Variants of a nanobody against a bacterial toxin

The starting design is a 126-residue nanobody that sits against a helical surface of a bacterial toxin, reaching it with all three CDR loops.

Target sequence: MLKILTSPEAENDLDEIWWYIAQDNPDSADKLLDEIEETSRKLARFINMGRSRDELHPGLKSFPVGMYLIFYMPICGGIEIVRVLHGMMDIDSFF

Starting design: EVQLVESGGGLVQPGGSLRLSCAASGRTDSIRLMAWYRQAPGKGRELVAGILRTGFTFYADSVKGRFTISRDNAKNTLYLQMNSLRPEDTAVYYCAAAVRLRRTGASNLAGVFDYWGQGTLVTVSS

A model of the two together, with the target as the first chain:
């Protein structure tokens, strides 16, 4: 079974995203997190689907889900989700 | 497997203050969100204040500026400092905790909370 590890920073990102959306629409917040989870499973199987982000960190990749980007890295047996950030953010400041 | 026990409720005059406590025990390291809800007689439960594991806080408009939520990680205790109390603050106050930010079987935000305390009564009357 493929591993999907979520960093402490990414767990915090997801909690804050959920809380931000859920204030207005809890269904949309749940749906987004479900989409991120489903996408993460695909990325673990097809690691090179994402865009290379070596300019931010060697081996880092990103993939969009809605207005957000999943940042991940290959690990033995799967991937690690490093961050999940809104695409309008100044991405460089988080790395 | 998380237990929540509220305390600190009582009778207080309008304009007074109370501090509610919620002692958490069990697998408290899994808690990602804690909140205070309240339920006045004949009404549904309403969110009063919440705090994420990250430290981000939220307050209902009706209590903003009067109530302060905080957490003591060493004691695994959630607090609600209530100042400038009004008769409309009269309610049973419930502590709630979520270990996953995903609603369980309910359509509203309260459905995200996996564990609830027994409640503590706050009465504000002249």

Numbering runs sequentially along each chain and follows no antibody scheme. Every structure and binding change here comes from a computational model, and none is measured.

In the binder's CDR1, Arg32 pairs with target Asp15, and Leu33 rests on target Trp19. CDR2 covers target residues from Glu11 to Gln23. In CDR3, Leu101, Leu109 and Val112 gather around target Trp18, while Arg102 and Arg103 reach the target's Asp27, Asp30 and Asp34. This design is the first running best.

The first variant changes leucine 101 to methionine in CDR3. The leucine lies against target Asp15 and Trp18, with a backbone hydrogen bond to the latter. This variant is predicted to bind much like the running best and is not kept. Methionine also reaches target Trp19, but the hydrogen bond goes, as do binder Arg103's salt bridges, so gains and losses may cancel.

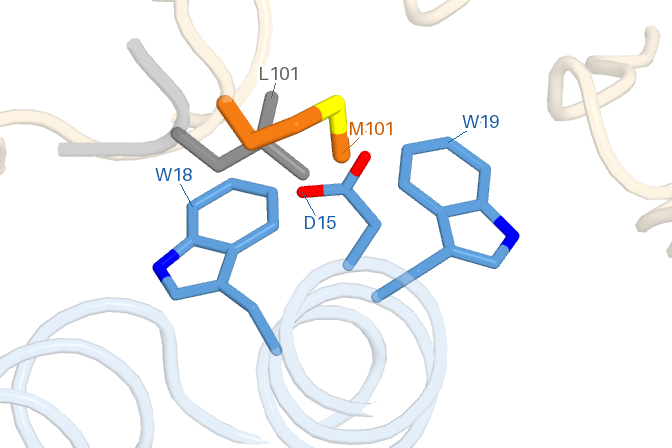
Leucine 101 (gray) to methionine (orange), with target Asp15, Trp18 and Trp19 in blue. These views use one predicted model apiece and draw its polar contacts as dashes; the description keeps to bonds found in a majority of the models.

Arginine 103 to glycine removes a CDR3 side chain that contacts target Pro26 and pairs with Asp27 and Asp30. Carrying this change, the binder is about level in modelled binding, and the running best stands. The glycine backbone hydrogen-bonds to target Asp30, while binder Arg102 leaves target Asp34 for Glu11, Leu14 and Asp15. This acidic surface seems to offer alternative partners that offset the loss.

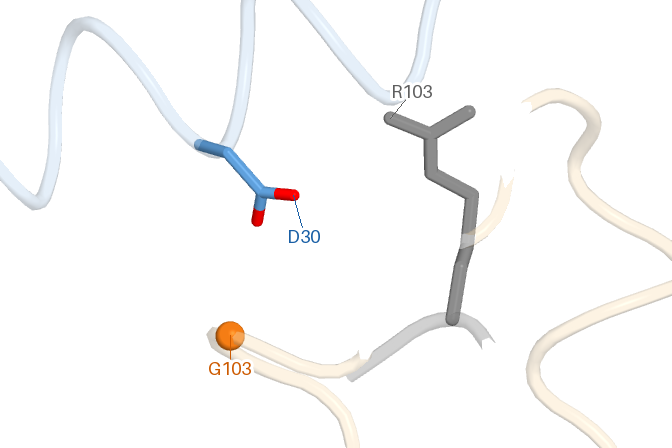
Arginine 103 to glycine near target Asp30, with the old binder laid onto the new pose.

Arginine 53 to lysine in CDR2 comes with leucine 101 to tyrosine. The arginine forms salt bridges with target Glu11 and Asp15, and the leucine touches Asp15 and Trp18. Binding is expected to decrease relative to the running best. The variant cannot be placed reliably, so its contacts are unknown. Lysine's shorter reach or tyrosine's bulk could be responsible.

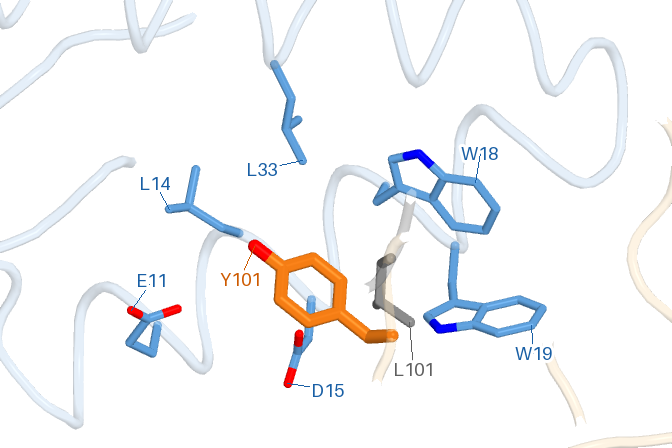
Leucine 101 to tyrosine, with target residues including Leu14, Asp15, Trp18 and Trp19.

Leucine 52 to aspartate in CDR2 is paired with valine 112 to leucine in CDR3. Leu52 sits against target Glu16 and Trp19, and Val112 against target Trp18. The pair seems to hurt predicted binding badly. No dependable pose emerges. A carboxylate beside Glu16 would plausibly be repelled, though the larger side chain at 112 may also contribute.

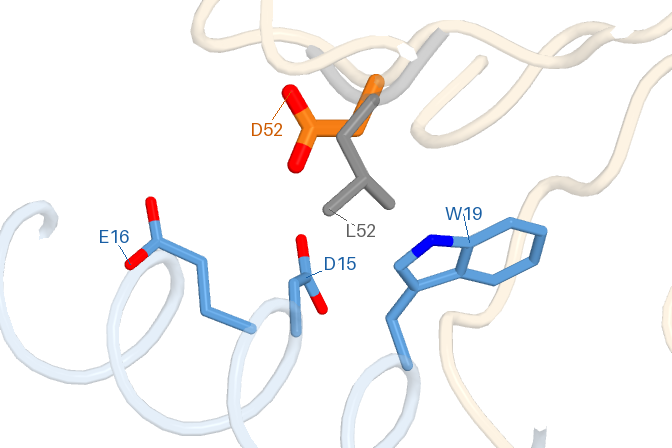
Leucine 52 to aspartate, laid onto the earlier pose beside target Asp15, Glu16 and Trp19.

Leucine 52 to tyrosine alters the same contact with target Glu16 and Trp19, this time alone. Bearing this substitution, the binder is computed to bind far less strongly than the running best. Its placement is uncertain, but the ring may be too large for the space leucine fills.

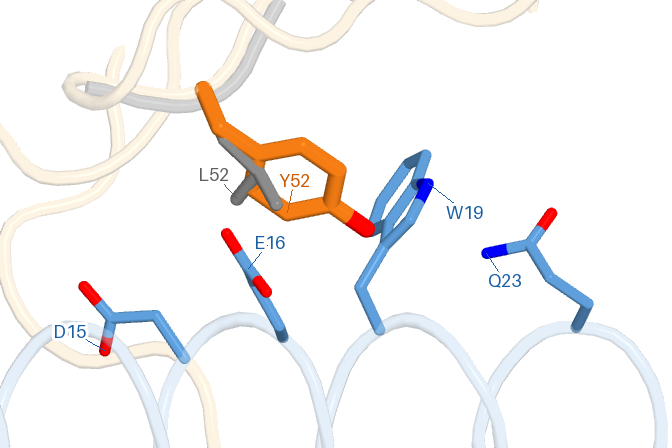
Leucine 52 to tyrosine, laid onto the earlier pose beside target Asp15, Glu16, Trp19 and Gln23.

Leucine 52 to lysine puts a positive charge where the leucine meets target Glu16 and Trp19. This variant is predicted to be a far weaker binder than the running best. Again the pose is unresolved. With acidic, aromatic and basic replacements all faring poorly, the position probably needs a compact nonpolar side chain against Trp19.

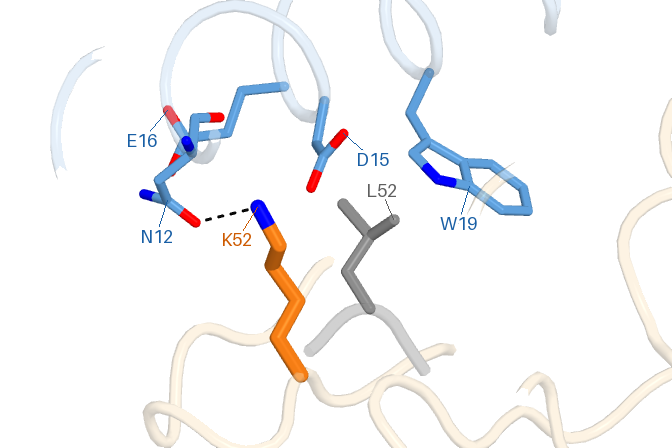
Leucine 52 to lysine, with target Asn12, Asp15, Glu16 and Trp19.

Leucine 101 to aspartate places an acid at the CDR3 contact with target Asp15 and Trp18. With it, the binder's modelled binding is impaired relative to the running best. There is no trustworthy pose to inspect. Since methionine is tolerated here, lost nonpolar contact with Trp18 and repulsion from Asp15 are reasonable guesses.

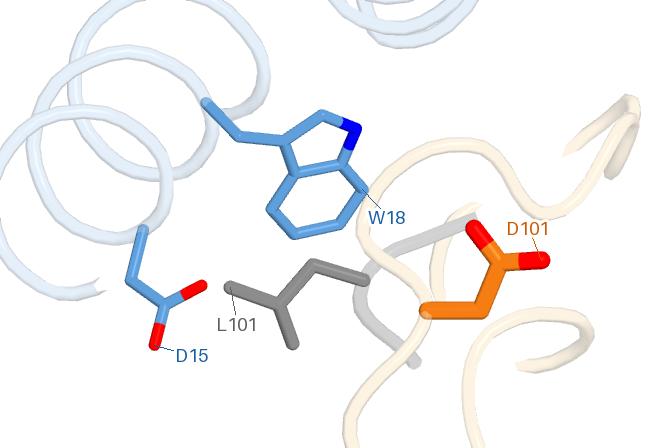
Leucine 101 to aspartate, laid onto the earlier pose beside target Asp15 and Trp18.

The next variant changes the binder's leucine 33 to phenylalanine in CDR1 and arginine 102 to lysine in CDR3. The leucine touches target Trp19, and the arginine pairs with target Asp34. Binding is expected to fall, leaving the starting design as the running best. The new contacts cannot be established. Crowding at Trp19 or a poorer salt bridge could each explain the result.

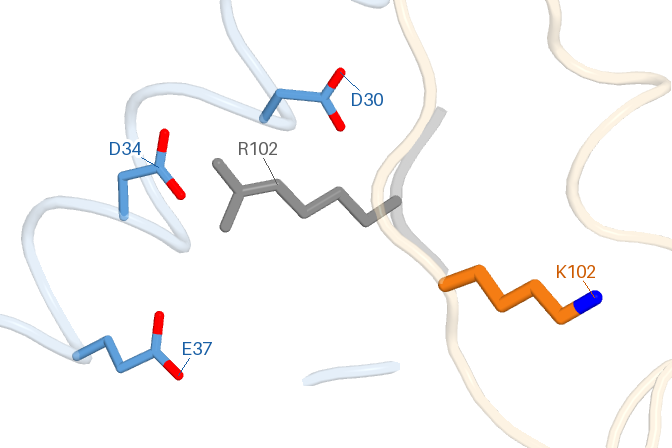
Arginine 102 to lysine, with target Asp30, Asp34 and Glu37.

Phenylalanine 58 to glutamine replaces a CDR2 ring that lies against target Trp19 and Gln23. The change seems to help predicted binding greatly, and this variant becomes the running best. Glutamine touches the same residues, so the contacts alone do not explain the gain. A slimmer, polar side chain may suit the neighbourhood of Gln23 better.

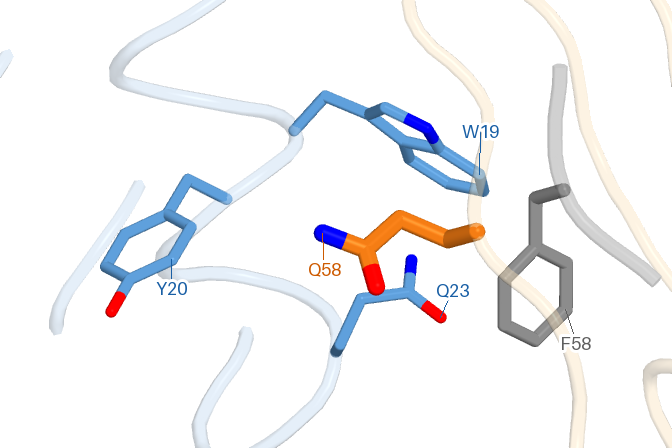
Phenylalanine 58 to glutamine, with target Trp19, Tyr20 and Gln23.

On that background, arginine 32 to lysine alters the CDR1 salt bridge to target Asp15. With this substitution, the binder is computed to bind with about the same strength, and the change is set aside. Lysine keeps the salt bridge and also rests against Asp15, suggesting that either positive residue serves.

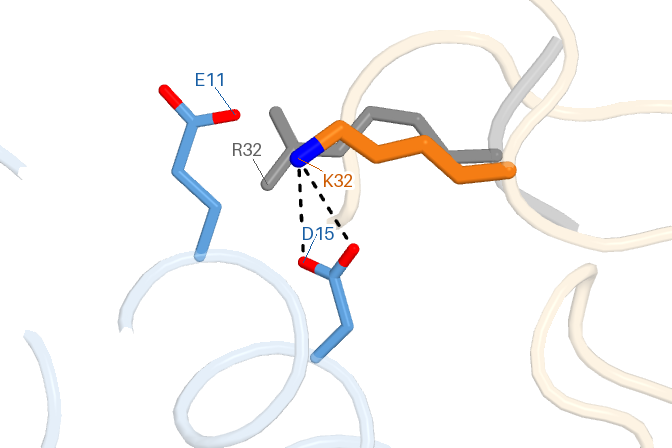
Arginine 32 to lysine, with target Glu11 and Asp15.

Arginine 102 to tryptophan replaces a CDR3 residue that, in the running best, pairs with target Glu37. This variant is predicted to be a stronger binder and becomes the running best. The tryptophan spreads across the target's Asp30, Leu33, Asp34 and Glu37, hydrogen-bonding to Asp34 and the Asp30 backbone. Binder Arg103 moves off target Pro26, trades its salt bridges with Asp27 and Asp30 for Asp34 and Glu37, and gains a backbone hydrogen bond to Asp30. The ring probably adds broad contact while its neighbour takes over the charge pairing.

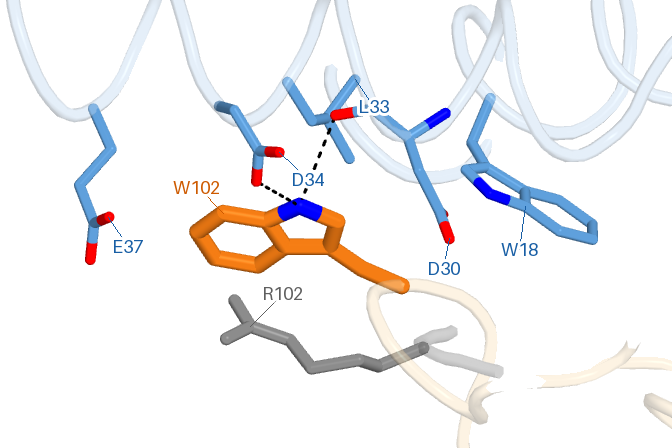
Arginine 102 to tryptophan, with target Trp18, Asp30, Leu33, Asp34 and Glu37.

Aspartate 29 to serine changes a CDR1 residue with no lasting target contact. Carrying it, the binder is essentially unchanged in modelled binding, and the running best stands. Serine finds no stable partner either, which likely explains the indifference.

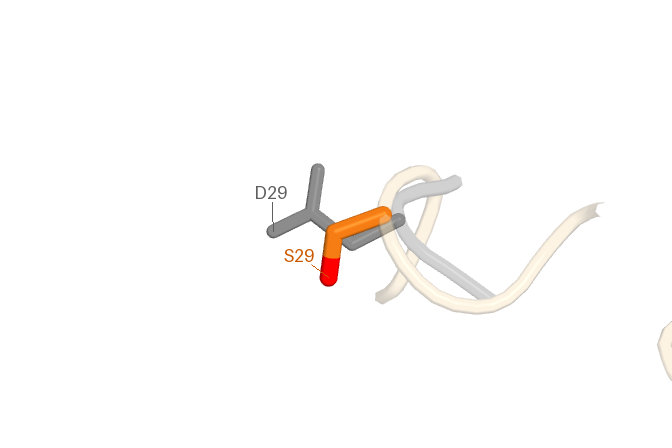
Aspartate 29 to serine, with no target residue near enough to draw.

Arginine 32 to lysine returns, together with threonine 57 to alanine in CDR2. The arginine pairs with target Asp15, and the threonine only grazes target Trp19. Binding is expected to increase, and both changes enter the running best. Lys32 holds Asp15, and Ala57 remains marginal. Nearby, binder Gly50 gains a backbone hydrogen bond to target Trp19, while binder Gln58 and the Tyr59 backbone gain hydrogen bonds to target Gln23. Alanine may let CDR2 settle closer, but it is not tested alone, and lysine's neutral result comes from an earlier background, so the credit stays with the pair.

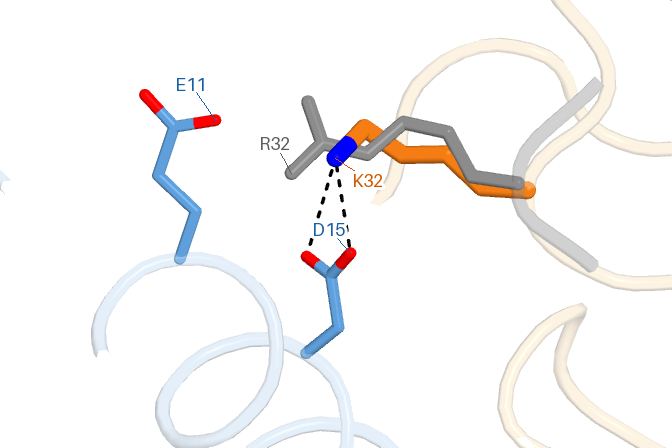
Arginine 32 to lysine in the paired variant, with target Glu11 and Asp15.

Glycine 50 to phenylalanine and threonine 54 to valine both fall in CDR2. The glycine backbone hydrogen-bonds to target Trp19, while the threonine touches target Asn12 and hydrogen-bonds to Glu16. Together they seem to hurt predicted binding severely and are dropped. Phe50 lies against Trp19, but Val54 has no steady contact. Binder Leu47 and Phe56 lose Trp19, and binder Gln58 no longer rests against Gln23. The new ring may wedge the surfaces apart, and valine lacks threonine's hydroxyl. Either could matter.

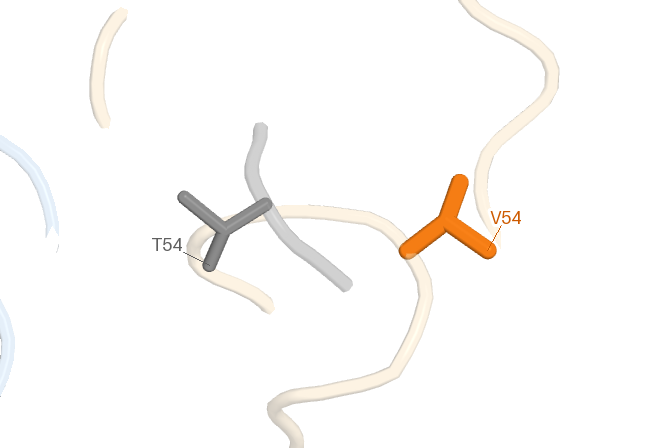
Threonine 54 to valine, with the old binder laid onto the new pose and no target residue near enough to draw.

The binder's leucine 33 to tyrosine is combined with alanine 57 to tryptophan. The leucine rests on target Trp19, which the alanine just brushes. Bearing both substitutions, the binder is computed to bind far less strongly than the running best. The new residues meet Trp19 much as before, but binder Gly50 loses its hydrogen bond, and binder Leu52 and Phe56 lose target Asp15 and Tyr20, respectively. Added bulk at either site may displace CDR2.

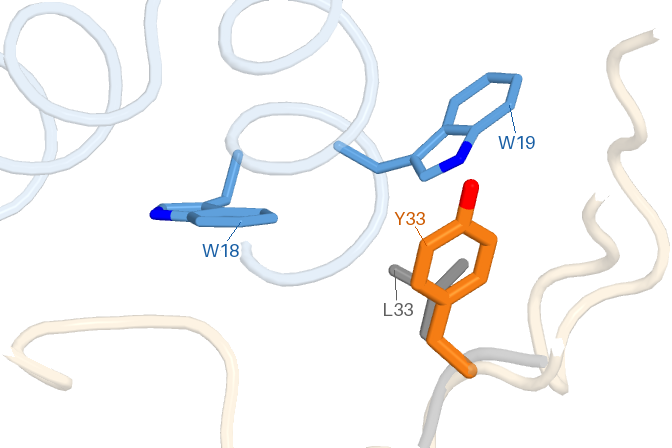
Binder leucine 33 to tyrosine, with target Trp18 and Trp19.

Serine 107 to leucine changes a CDR3 residue that has no consistent contact with the target. This variant is predicted to be about equal to the running best and is not kept. Leucine also fails to engage, so its nonpolar surface apparently goes unused.

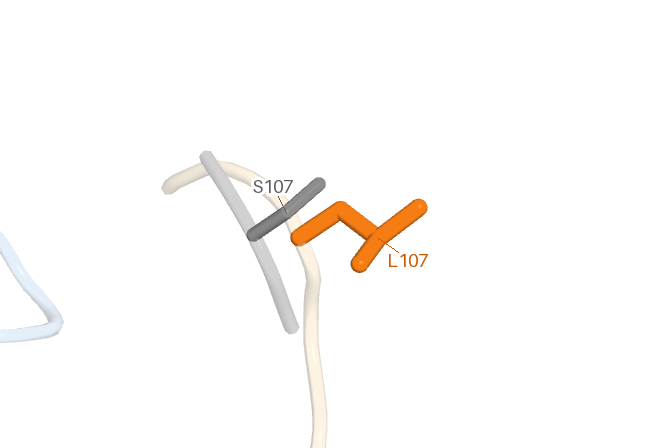
Serine 107 to leucine, with no target residue near enough to draw.

The best design overall carries arginine 32 to lysine, threonine 57 to alanine, phenylalanine 58 to glutamine and arginine 102 to tryptophan. It is predicted to bind far better than the start, and its interface is modelled with confidence.

Final design: EVQLVESGGGLVQPGGSLRLSCAASGRTDSIKLMAWYRQAPGKGRELVAGILRTGFAQYADSVKGRFTISRDNAKNTLYLQMNSLRPEDTAVYYCAAAVRLWRTGASNLAGVFDYWGQGTLVTVSS

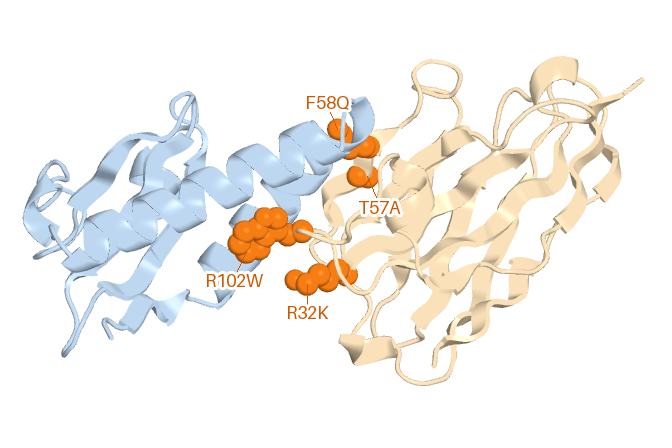
The final complex, with the target pale blue, the binder pale orange and the side chains that differ from the start as orange spheres.

Against this target, the predictions favor a snug nonpolar cover for its Trp18 and Trp19. Binder Leu33, Leu47, Leu52 and Phe56 meet Trp19, Leu101 and Val112 meet Trp18, and Leu109 spans both. Leucine is preferred at binder position 52, while 101 also accepts methionine. Around this core, the predictions favor glutamine at 58 facing target Gln23, and tryptophan at 102 lying along the target helix from Asp30 to Glu37. Lysine or arginine at 32 pairs with target Asp15, and the best design also keeps Thr54 for target Glu16, with small residues at 50 and 57.

The predictions disfavor charge or an aromatic ring at binder position 52, and aspartate at 101. Aromatic residues at binder positions 33, 50, 57 and 101 deserve caution, although each appears only alongside another change. Arg103's salt bridges look dispensable in the starting design, and the changes tried at 29 and 107, which make no steady contact, offer no predicted gain.